Student: The target is a TIR domain-containing protein from Alteromonadales.

Its sequence: MESVFISYSTDASKKAKSVSNYLSKLGVNSFVFEKNLEREVGNHQAQIRNEISNSNSIILILSVRSKDSPWVSHELGIALGLNKQIYVFKTSHNMTLPNYIDTLNLRVLNKLDELDNYYKKIGK

The starting minibinder: MKKELKKLFKKLFKKEKNGPFFPFYSYVVLYYYLSQSGSEKNRKHKKKLLKHLKKDFESFKKYAGLDDSVTFEQVIEAMIEFFEEEEEKSQ

Predicted starting complex, target first:
């Protein structure tokens, strides 16, 4: 069964639940990881690496509180190093992405139905 | 030099919520992880990040108040060690 690592901060908990529920309807399991961005960088590095390693793909939910946090670059670095497929899910259509995300030319999603392009199996 | 740089980064890390420290630091962290990979795709990403880091280095030097003699390599090495030390505190 396909599995996804979903990372978000507390200001995106509603969106994270919506993404997880939507993936479940597509038959995709998810590991949902809530970040407390007021904690030290790297607090959960070993857990994050293990969970990313066990996932087929990564969804990083980018919110106002998280978009400029080193936590996002940390998770992107782990996922890139493990050669995992990465999607960035914006919580707001008008959100400006940090330059280091643009530099990596990652897939950016804004709406739940865009998940169909990557997770929906045709002919089921 | 390395000890002095890390002490400065610790100060900037604690003080700066919206300052220029975190954008530069984010690129360094990403560069650190990409340096551990041998894949061709990651080598291309690493080259792009390094180019960006070098481009931003003079602006970071001014922001951080670093002496003109401080090199790019010294800053990157010290910042990676700072990152590793911050992670160790969480264990």
């Amino acid at each position: 069964m396909e599995s996804v690592f979903i990372s978000y901060s507390t200001d995106a908990s509603k969106k994270a639940k919506s993404v997880s529920n939507y993936l479940s309807k597509l038959g995709v399991n998810s590991f949902v990881f809530e970040k407390n961005l007021e904690r030290e960088v790297g607090n959960h590095q070993a857990q994050i690496r293990n969970e990313i390693s066990n996932s087929n793909s990564i969804i990083l939910i980018l919110s106002v509180r998280s978009k400029d946090s080193p936590w996002v670059s940390h998770e992107l670095g782990i996922a890139l190093g493990l050669n995992k497929q990465i999607y960035v899910f914006k919580t707001s259509h008008n959100m400006t992405l940090p330059n280091y995300i643009d530099t990596l030319n990652l897939r950016v999603l804004n709406k739940l139905d865009e998940l169909d392009n990557y997770y929906k199996k045709i002919g089921k | 030099m390395k000890k002095e740089l890390k002490k400065l980064f610790k100060k900037l890390f604690k003080k700066e919520k919206n300052g220029p420290f975190f954008p530069f630091y984010s690129y360094v962290v990403l560069y650190y992880y990409l340096s551990q990979s041998g894949s061709e795709k990651n080598r291309k990403h690493k080259k792009k990040l390094l180019k960006h880091l070098k481009k931003d280095f003079e602006s970071f030097k001014k922001y951080a108040g670093l002496d003109d003699s401080v090199t790019f390599e010294q800053v990157i090495e010290a910042m990676i060690e700072f990152f590793e030390e911050e992670e160790e505190k969480s264990q």

Tutor: All structures and binding effects here are computed, not measured.

Student: What happens in the first round, with K89A?

Tutor: It is predicted to impair binding. Lys89, on the binder's fourth helix, only grazes the target's Glu40, yet the alanine variant has no reliable placement. Lost charge attraction might contribute, but so faint a contact explains little. The starting sequence remains the working design.

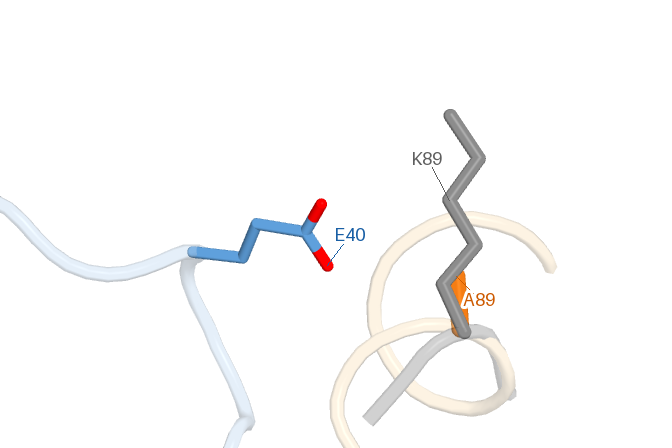
K89A overlaid on the earlier pose near target Glu40, with the old side chain gray, the new one orange and target residues blue. In every panel, a dashed line is a polar contact in that particular model; the description keeps to bonds found in a majority of the models.

Student: And S37Y, on the second helix?

Tutor: The modelled interaction gets stronger. Serine hardly reaches the target's Gly81, whereas tyrosine lies against both Gly81 and Leu82. Glycine has no side chain, so it plausibly leaves room for a broad ring. The binder's Tyr25 also gains a hydrogen bond to the target's His74, though it leaves Pro70. S37Y joins the working design.

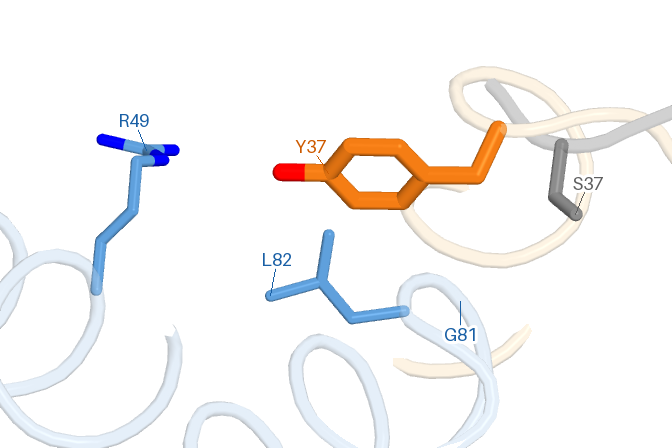
S37Y beside target Arg49, Gly81 and Leu82.

Student: What about K14D, on the first helix?

Tutor: That is predicted to destabilize the complex. Lysine brushes the target's Arg39, while aspartate makes no lasting contact. A backbone hydrogen bond from the binder's Phe83 to the target's Gln45 also disappears. Reversing the charge near the target's Glu40 may be unfavorable, and Lys14 stays.

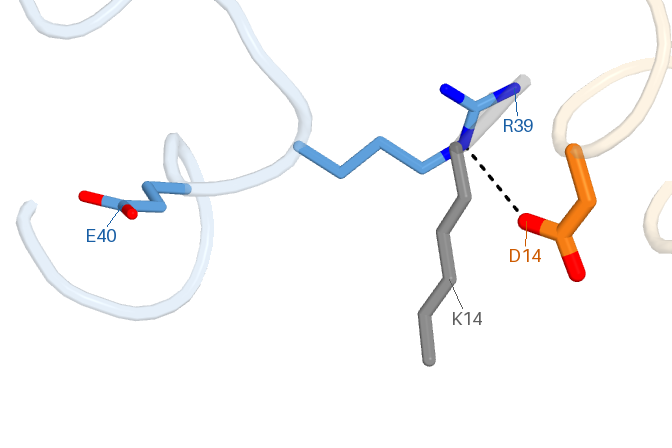
K14D near target Arg39 and Glu40.

Student: How does F82T fare?

Tutor: The modelled interaction weakens. Phe82, on the fourth helix, rests against the target's Val41, and threonine loses that contact. The smaller, more polar side chain probably cannot cover this nonpolar spot, so phenylalanine is kept.

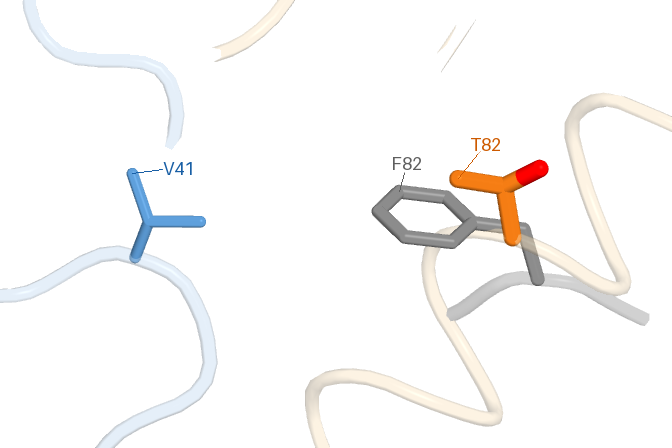
F82T next to target Val41.

Student: What does Y33R do?

Tutor: It is predicted to impair binding severely. Tyr33, on the second helix, hydrogen-bonds to the target's His74 and lies across His74, Gly77 and Ile78. With arginine, no dependable pose emerges. A flexible, charged chain seems a poor substitute for a flat ring on this largely nonpolar surface.

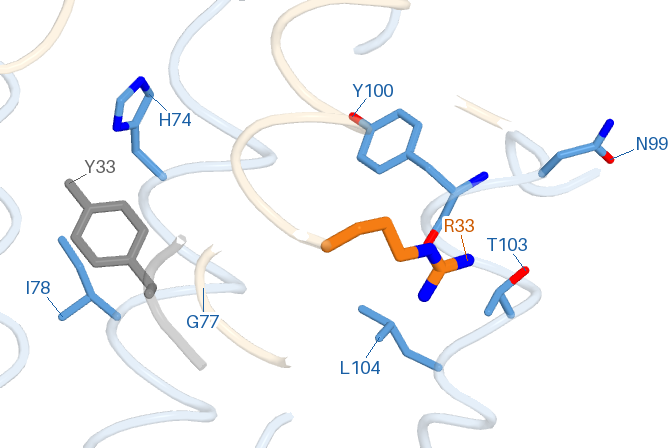
Y33R overlaid on the earlier pose, with target residues including His74, Gly77 and Ile78.

Student: And L30E, a turn away on that helix?

Tutor: The complex is predicted to be greatly destabilized. Leu30 nestles among the target's Ser73, Leu76, Tyr100 and Leu104, and the glutamate variant cannot be placed with confidence. Taking a charge out of water and into such a greasy pocket is likely to be costly.

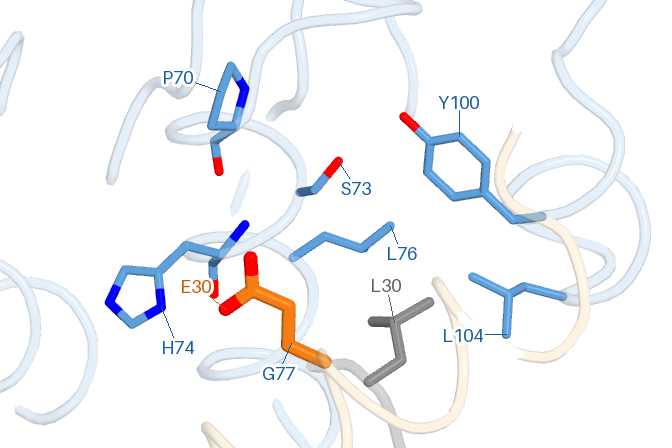
L30E among target residues including Ser73, Leu76, Tyr100 and Leu104.

Student: What comes of E86D?

Tutor: Predicted binding is essentially unchanged. Glu86, on the fourth helix, leans on the target's Val41, while the shorter aspartate just skims Gly42 and Gln45. That contact appears dispensable, but with nothing gained the working design keeps glutamate.

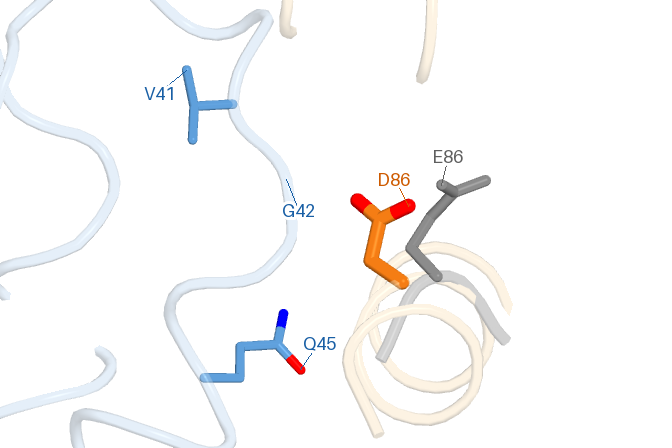
E86D near target Val41, Gly42 and Gln45.

Student: Suppose S26A and F83A are made together?

Tutor: The modelled interaction gets much weaker. On the second helix, alanine at 26 still touches the target's Tyr100, as serine does. On the fourth, Phe83 contacts the target's His74 and hydrogen-bonds through its backbone to Gln45, and alanine keeps neither. The binder shifts, and its Glu87 loses a salt bridge to the target's Arg49. The missing ring is a plausible cause, but neither edit is tested alone, and both are dropped.

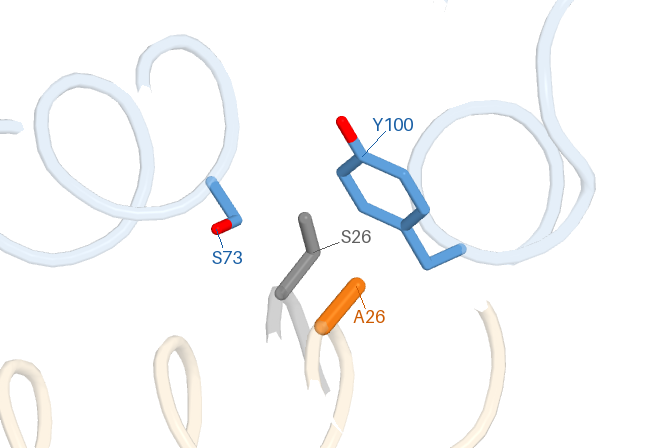
S26A beside target Ser73 and Tyr100.

Student: Returning to position 37, what about Y37E?

Tutor: It is predicted to destabilize the complex sharply. The tyrosine's contacts with the target's Gly81 and Leu82 give way to no trustworthy pose at all. This patch seems to favor a broad ring over a charged group.

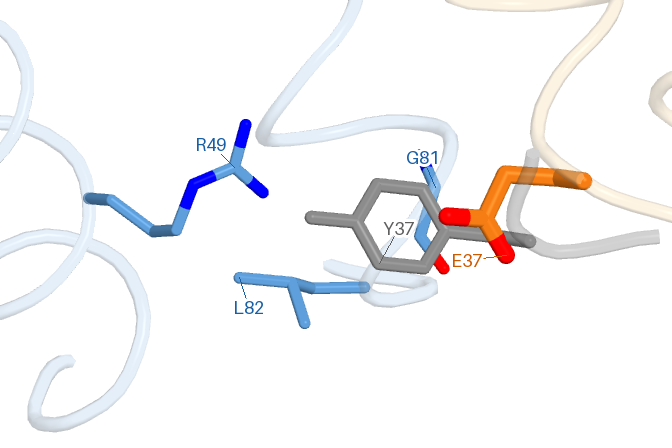
Y37E with target Arg49, Gly81 and Leu82.

Student: How about L30I with L34Q?

Tutor: Together they are predicted to impair binding heavily. Isoleucine at 30 retains the target's Tyr100 and Leu104 but loses Ser73 and Leu76. Leu34 sits against the target's Leu80, whereas glutamine only brushes Leu80 and Gly81. Earlier branching at one position and polarity at the other may both loosen the fit, though their effects cannot be separated. Both leucines stay.

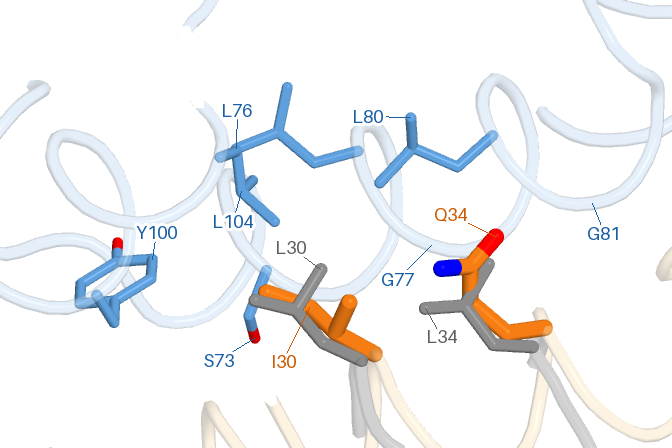
L30I and L34Q facing target residues including Leu76, Leu80, Tyr100 and Leu104.

Student: And L30R?

Tutor: The modelled interaction becomes far weaker. Leucine's fit against the target's Leu76, Tyr100 and Leu104 is replaced by no credible placement. Since glutamate does likewise, the pocket appears to resist charge of either sign.

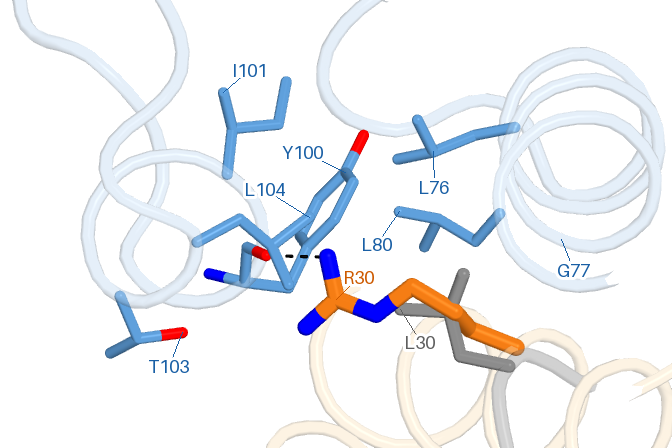
L30R among target residues including Leu76, Tyr100 and Leu104.

Student: What is the effect of E87D?

Tutor: The predicted stability of the complex hardly moves. On the fourth helix, aspartate loses glutamate's hydrogen bond to the target's Gln45, but still touches it and keeps the salt bridge to Arg49. The charge may matter more than the length. The working design retains Glu87.

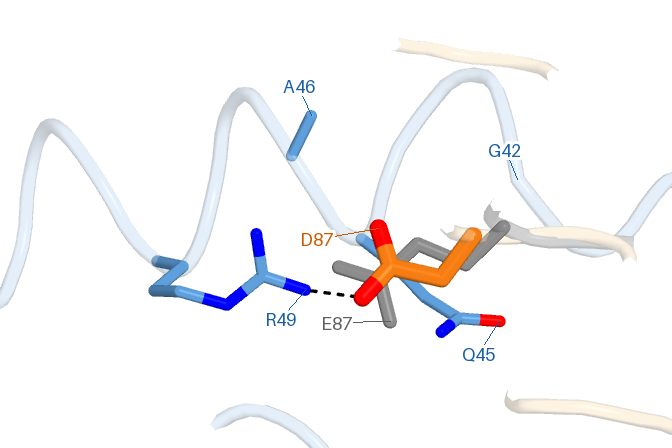
E87D near target Gly42, Gln45, Ala46 and Arg49.

Student: What about K48H, on the third helix?

Tutor: That is predicted to impair binding greatly. Lys48 lies along the target's Thr103 and hydrogen-bonds to its backbone, while the histidine variant finds no convincing pose. Histidine is shorter, stiffer and mostly uncharged, so it probably cannot reproduce that arrangement.

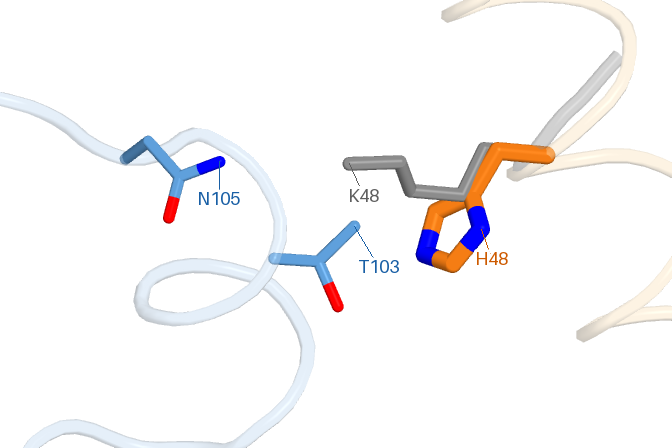
K48H overlaid on the earlier pose near target Thr103 and Asn105.

Student: And L30T combined with E86D?

Tutor: The pair is predicted to destabilize the complex. Threonine hydrogen-bonds to the backbone of the target's Ser73 and touches Leu76 and Tyr100, but gives up Leu104. Position 86 trades the target's Val41 for a glancing contact with Trp71, and the binder shifts. Because E86D alone makes little difference, threonine is the likelier cause, perhaps by underfilling the pocket. Neither edit is kept.

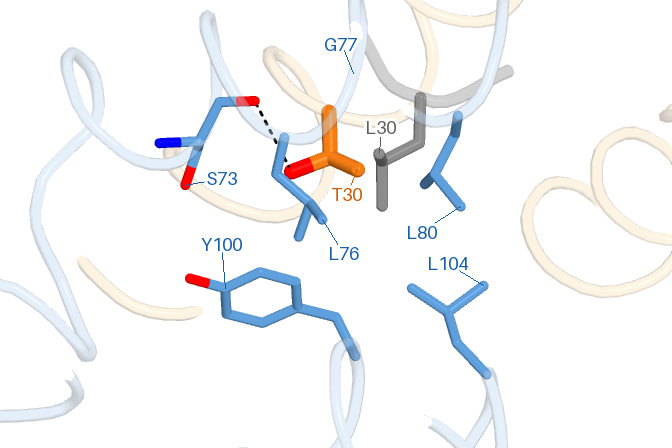
L30T among target residues including Ser73, Leu76, Tyr100 and Leu104.

Student: What does Y37Q give?

Tutor: A weaker modelled interaction. The binder adopts a different pose, in which glutamine hydrogen-bonds to the backbone of the target's Thr103, away from tyrosine's place at Gly81 and Leu82. This suggests that the ring helps set the binder's position, and Tyr37 stays.

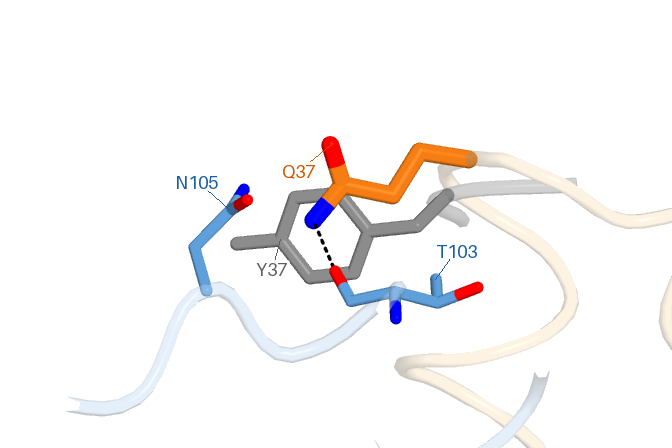
Y37Q near target Thr103 and Asn105, with the old binder overlaid on the new pose.

Student: How does D56E turn out?

Tutor: It is predicted to improve binding. Neither residue at this third-helix position makes steady contact with the target, so the contacts offer no explanation. Glutamate generally suits helices better than aspartate, which might help the binder hold its shape. The working design now carries S37Y and D56E.

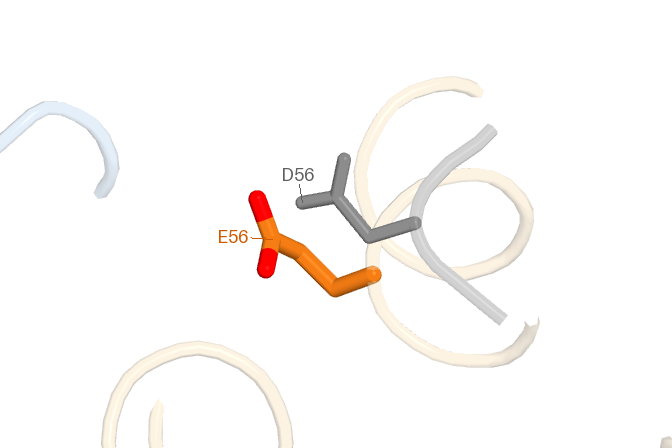
D56E, with no target residue close enough to be drawn.

Student: What about V29I, on the second helix?

Tutor: The modelled interaction weakens greatly. Valine touches the target's Ser73 and His74, and isoleucine adds Pro70. But the binder shifts: its Phe13 leaves Pro70, and its Glu16 and Phe22 lose the target's Arg39. The extra bulk may not fit this snug spot, so valine remains.

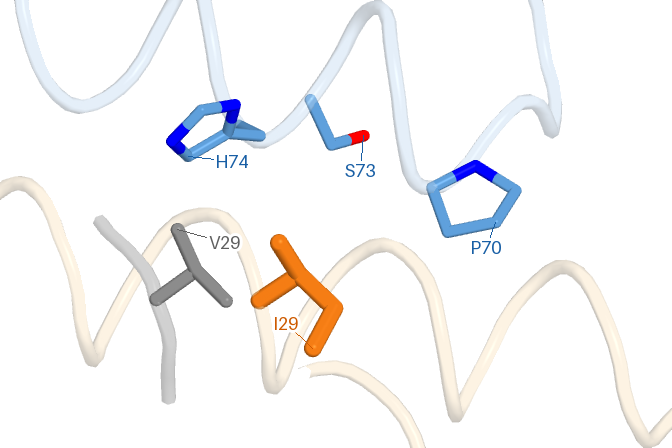
V29I against target Pro70, Ser73 and His74.

Student: And Y27D together with H52L?

Tutor: They are predicted to stabilize the complex. Tyr27, on the second helix, rests on the target's Tyr100 and hydrogen-bonds to its backbone, whereas aspartate scarcely reaches it. On the third helix, leucine at 52 keeps histidine's contact with the target's Thr103 and adds Asn99. The binder shifts, losing contacts with the target's Arg39, but its Pro23 and Ser26 meet the target's Asp68, and the Ser26 backbone hydrogen-bonds to Ser73. The new seating may outweigh the lost ring, although neither edit can be credited alone. Both enter the working design.

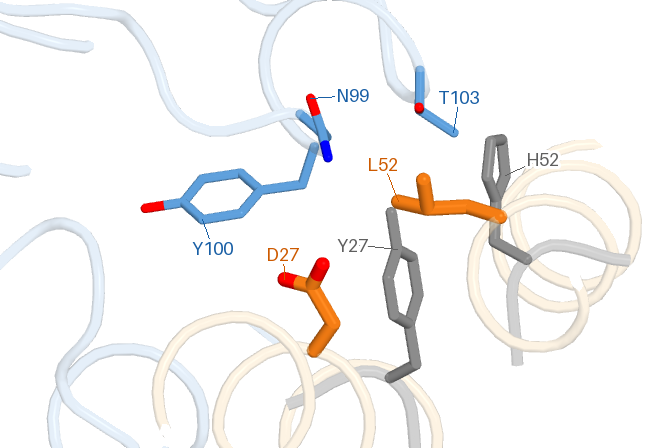
Y27D and H52L near target Asn99, Tyr100 and Thr103.

Student: What happens with G38K?

Tutor: It is predicted to impair binding drastically. Gly38, in the loop after the second helix, lightly touches the target's Gly81, and the lysine variant has no reliable pose. The loop may need glycine's backbone flexibility, or simply lack room for a long side chain. Glycine stays.

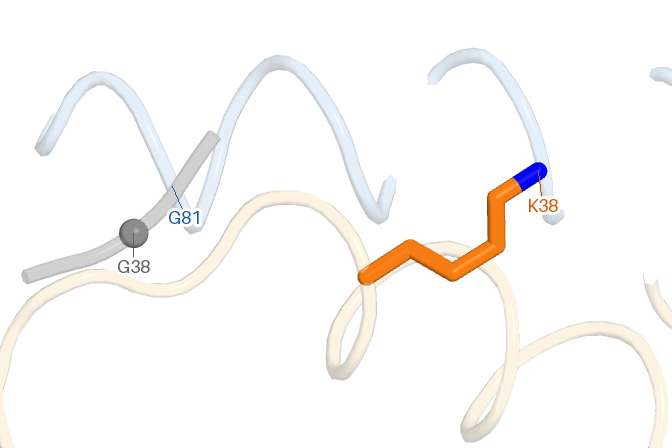
G38K overlaid on the earlier pose beside target Gly81.

Student: Which design is best overall?

Tutor: The one carrying Y27D, S37Y, H52L and D56E. It is predicted to bind far better than the start, and its interface is modelled with confidence.

Its sequence: MKKELKKLFKKLFKKEKNGPFFPFYSDVVLYYYLSQYGSEKNRKHKKKLLKLLKKEFESFKKYAGLDDSVTFEQVIEAMIEFFEEEEEKSQ

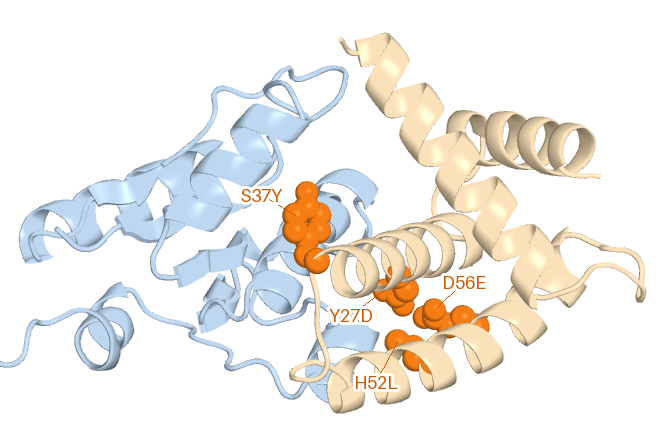
The whole final complex, with the target pale blue, the binder pale orange and the side chains that differ from the start as orange spheres.

Student: So what does this target want from a binder?

Tutor: The predictions favor a closely fitted, mostly nonpolar face on the binder's second helix. That means a compact Val29 against the target's Pro70, Ser73 and His74, Leu30 against Leu76 and Tyr100, and Leu34 against Leu80. It also means rings: Tyr33 over the target's His74 and Gly77, and Tyr37 over Ile78, Gly81 and Leu82, where in the final model it also hydrogen-bonds to Arg49.

On one flank, they favor the binder's long Lys48 at the target's Thr103, with Leu52 nearby, though that leucine is supported only together with Asp27. On the other, they favor keeping the binder's Phe82 and Phe83, the latter ending up against the target's Pro70, Trp71 and His74. Either acidic residue serves at binder positions 86 and 87, and glutamate is preferred at 56.

They argue against charges at binder positions 30, 33 and 37, extra bulk at 29, and lysine in place of Gly38. Even Lys14 and Lys89, which hardly meet the target, appear worth keeping.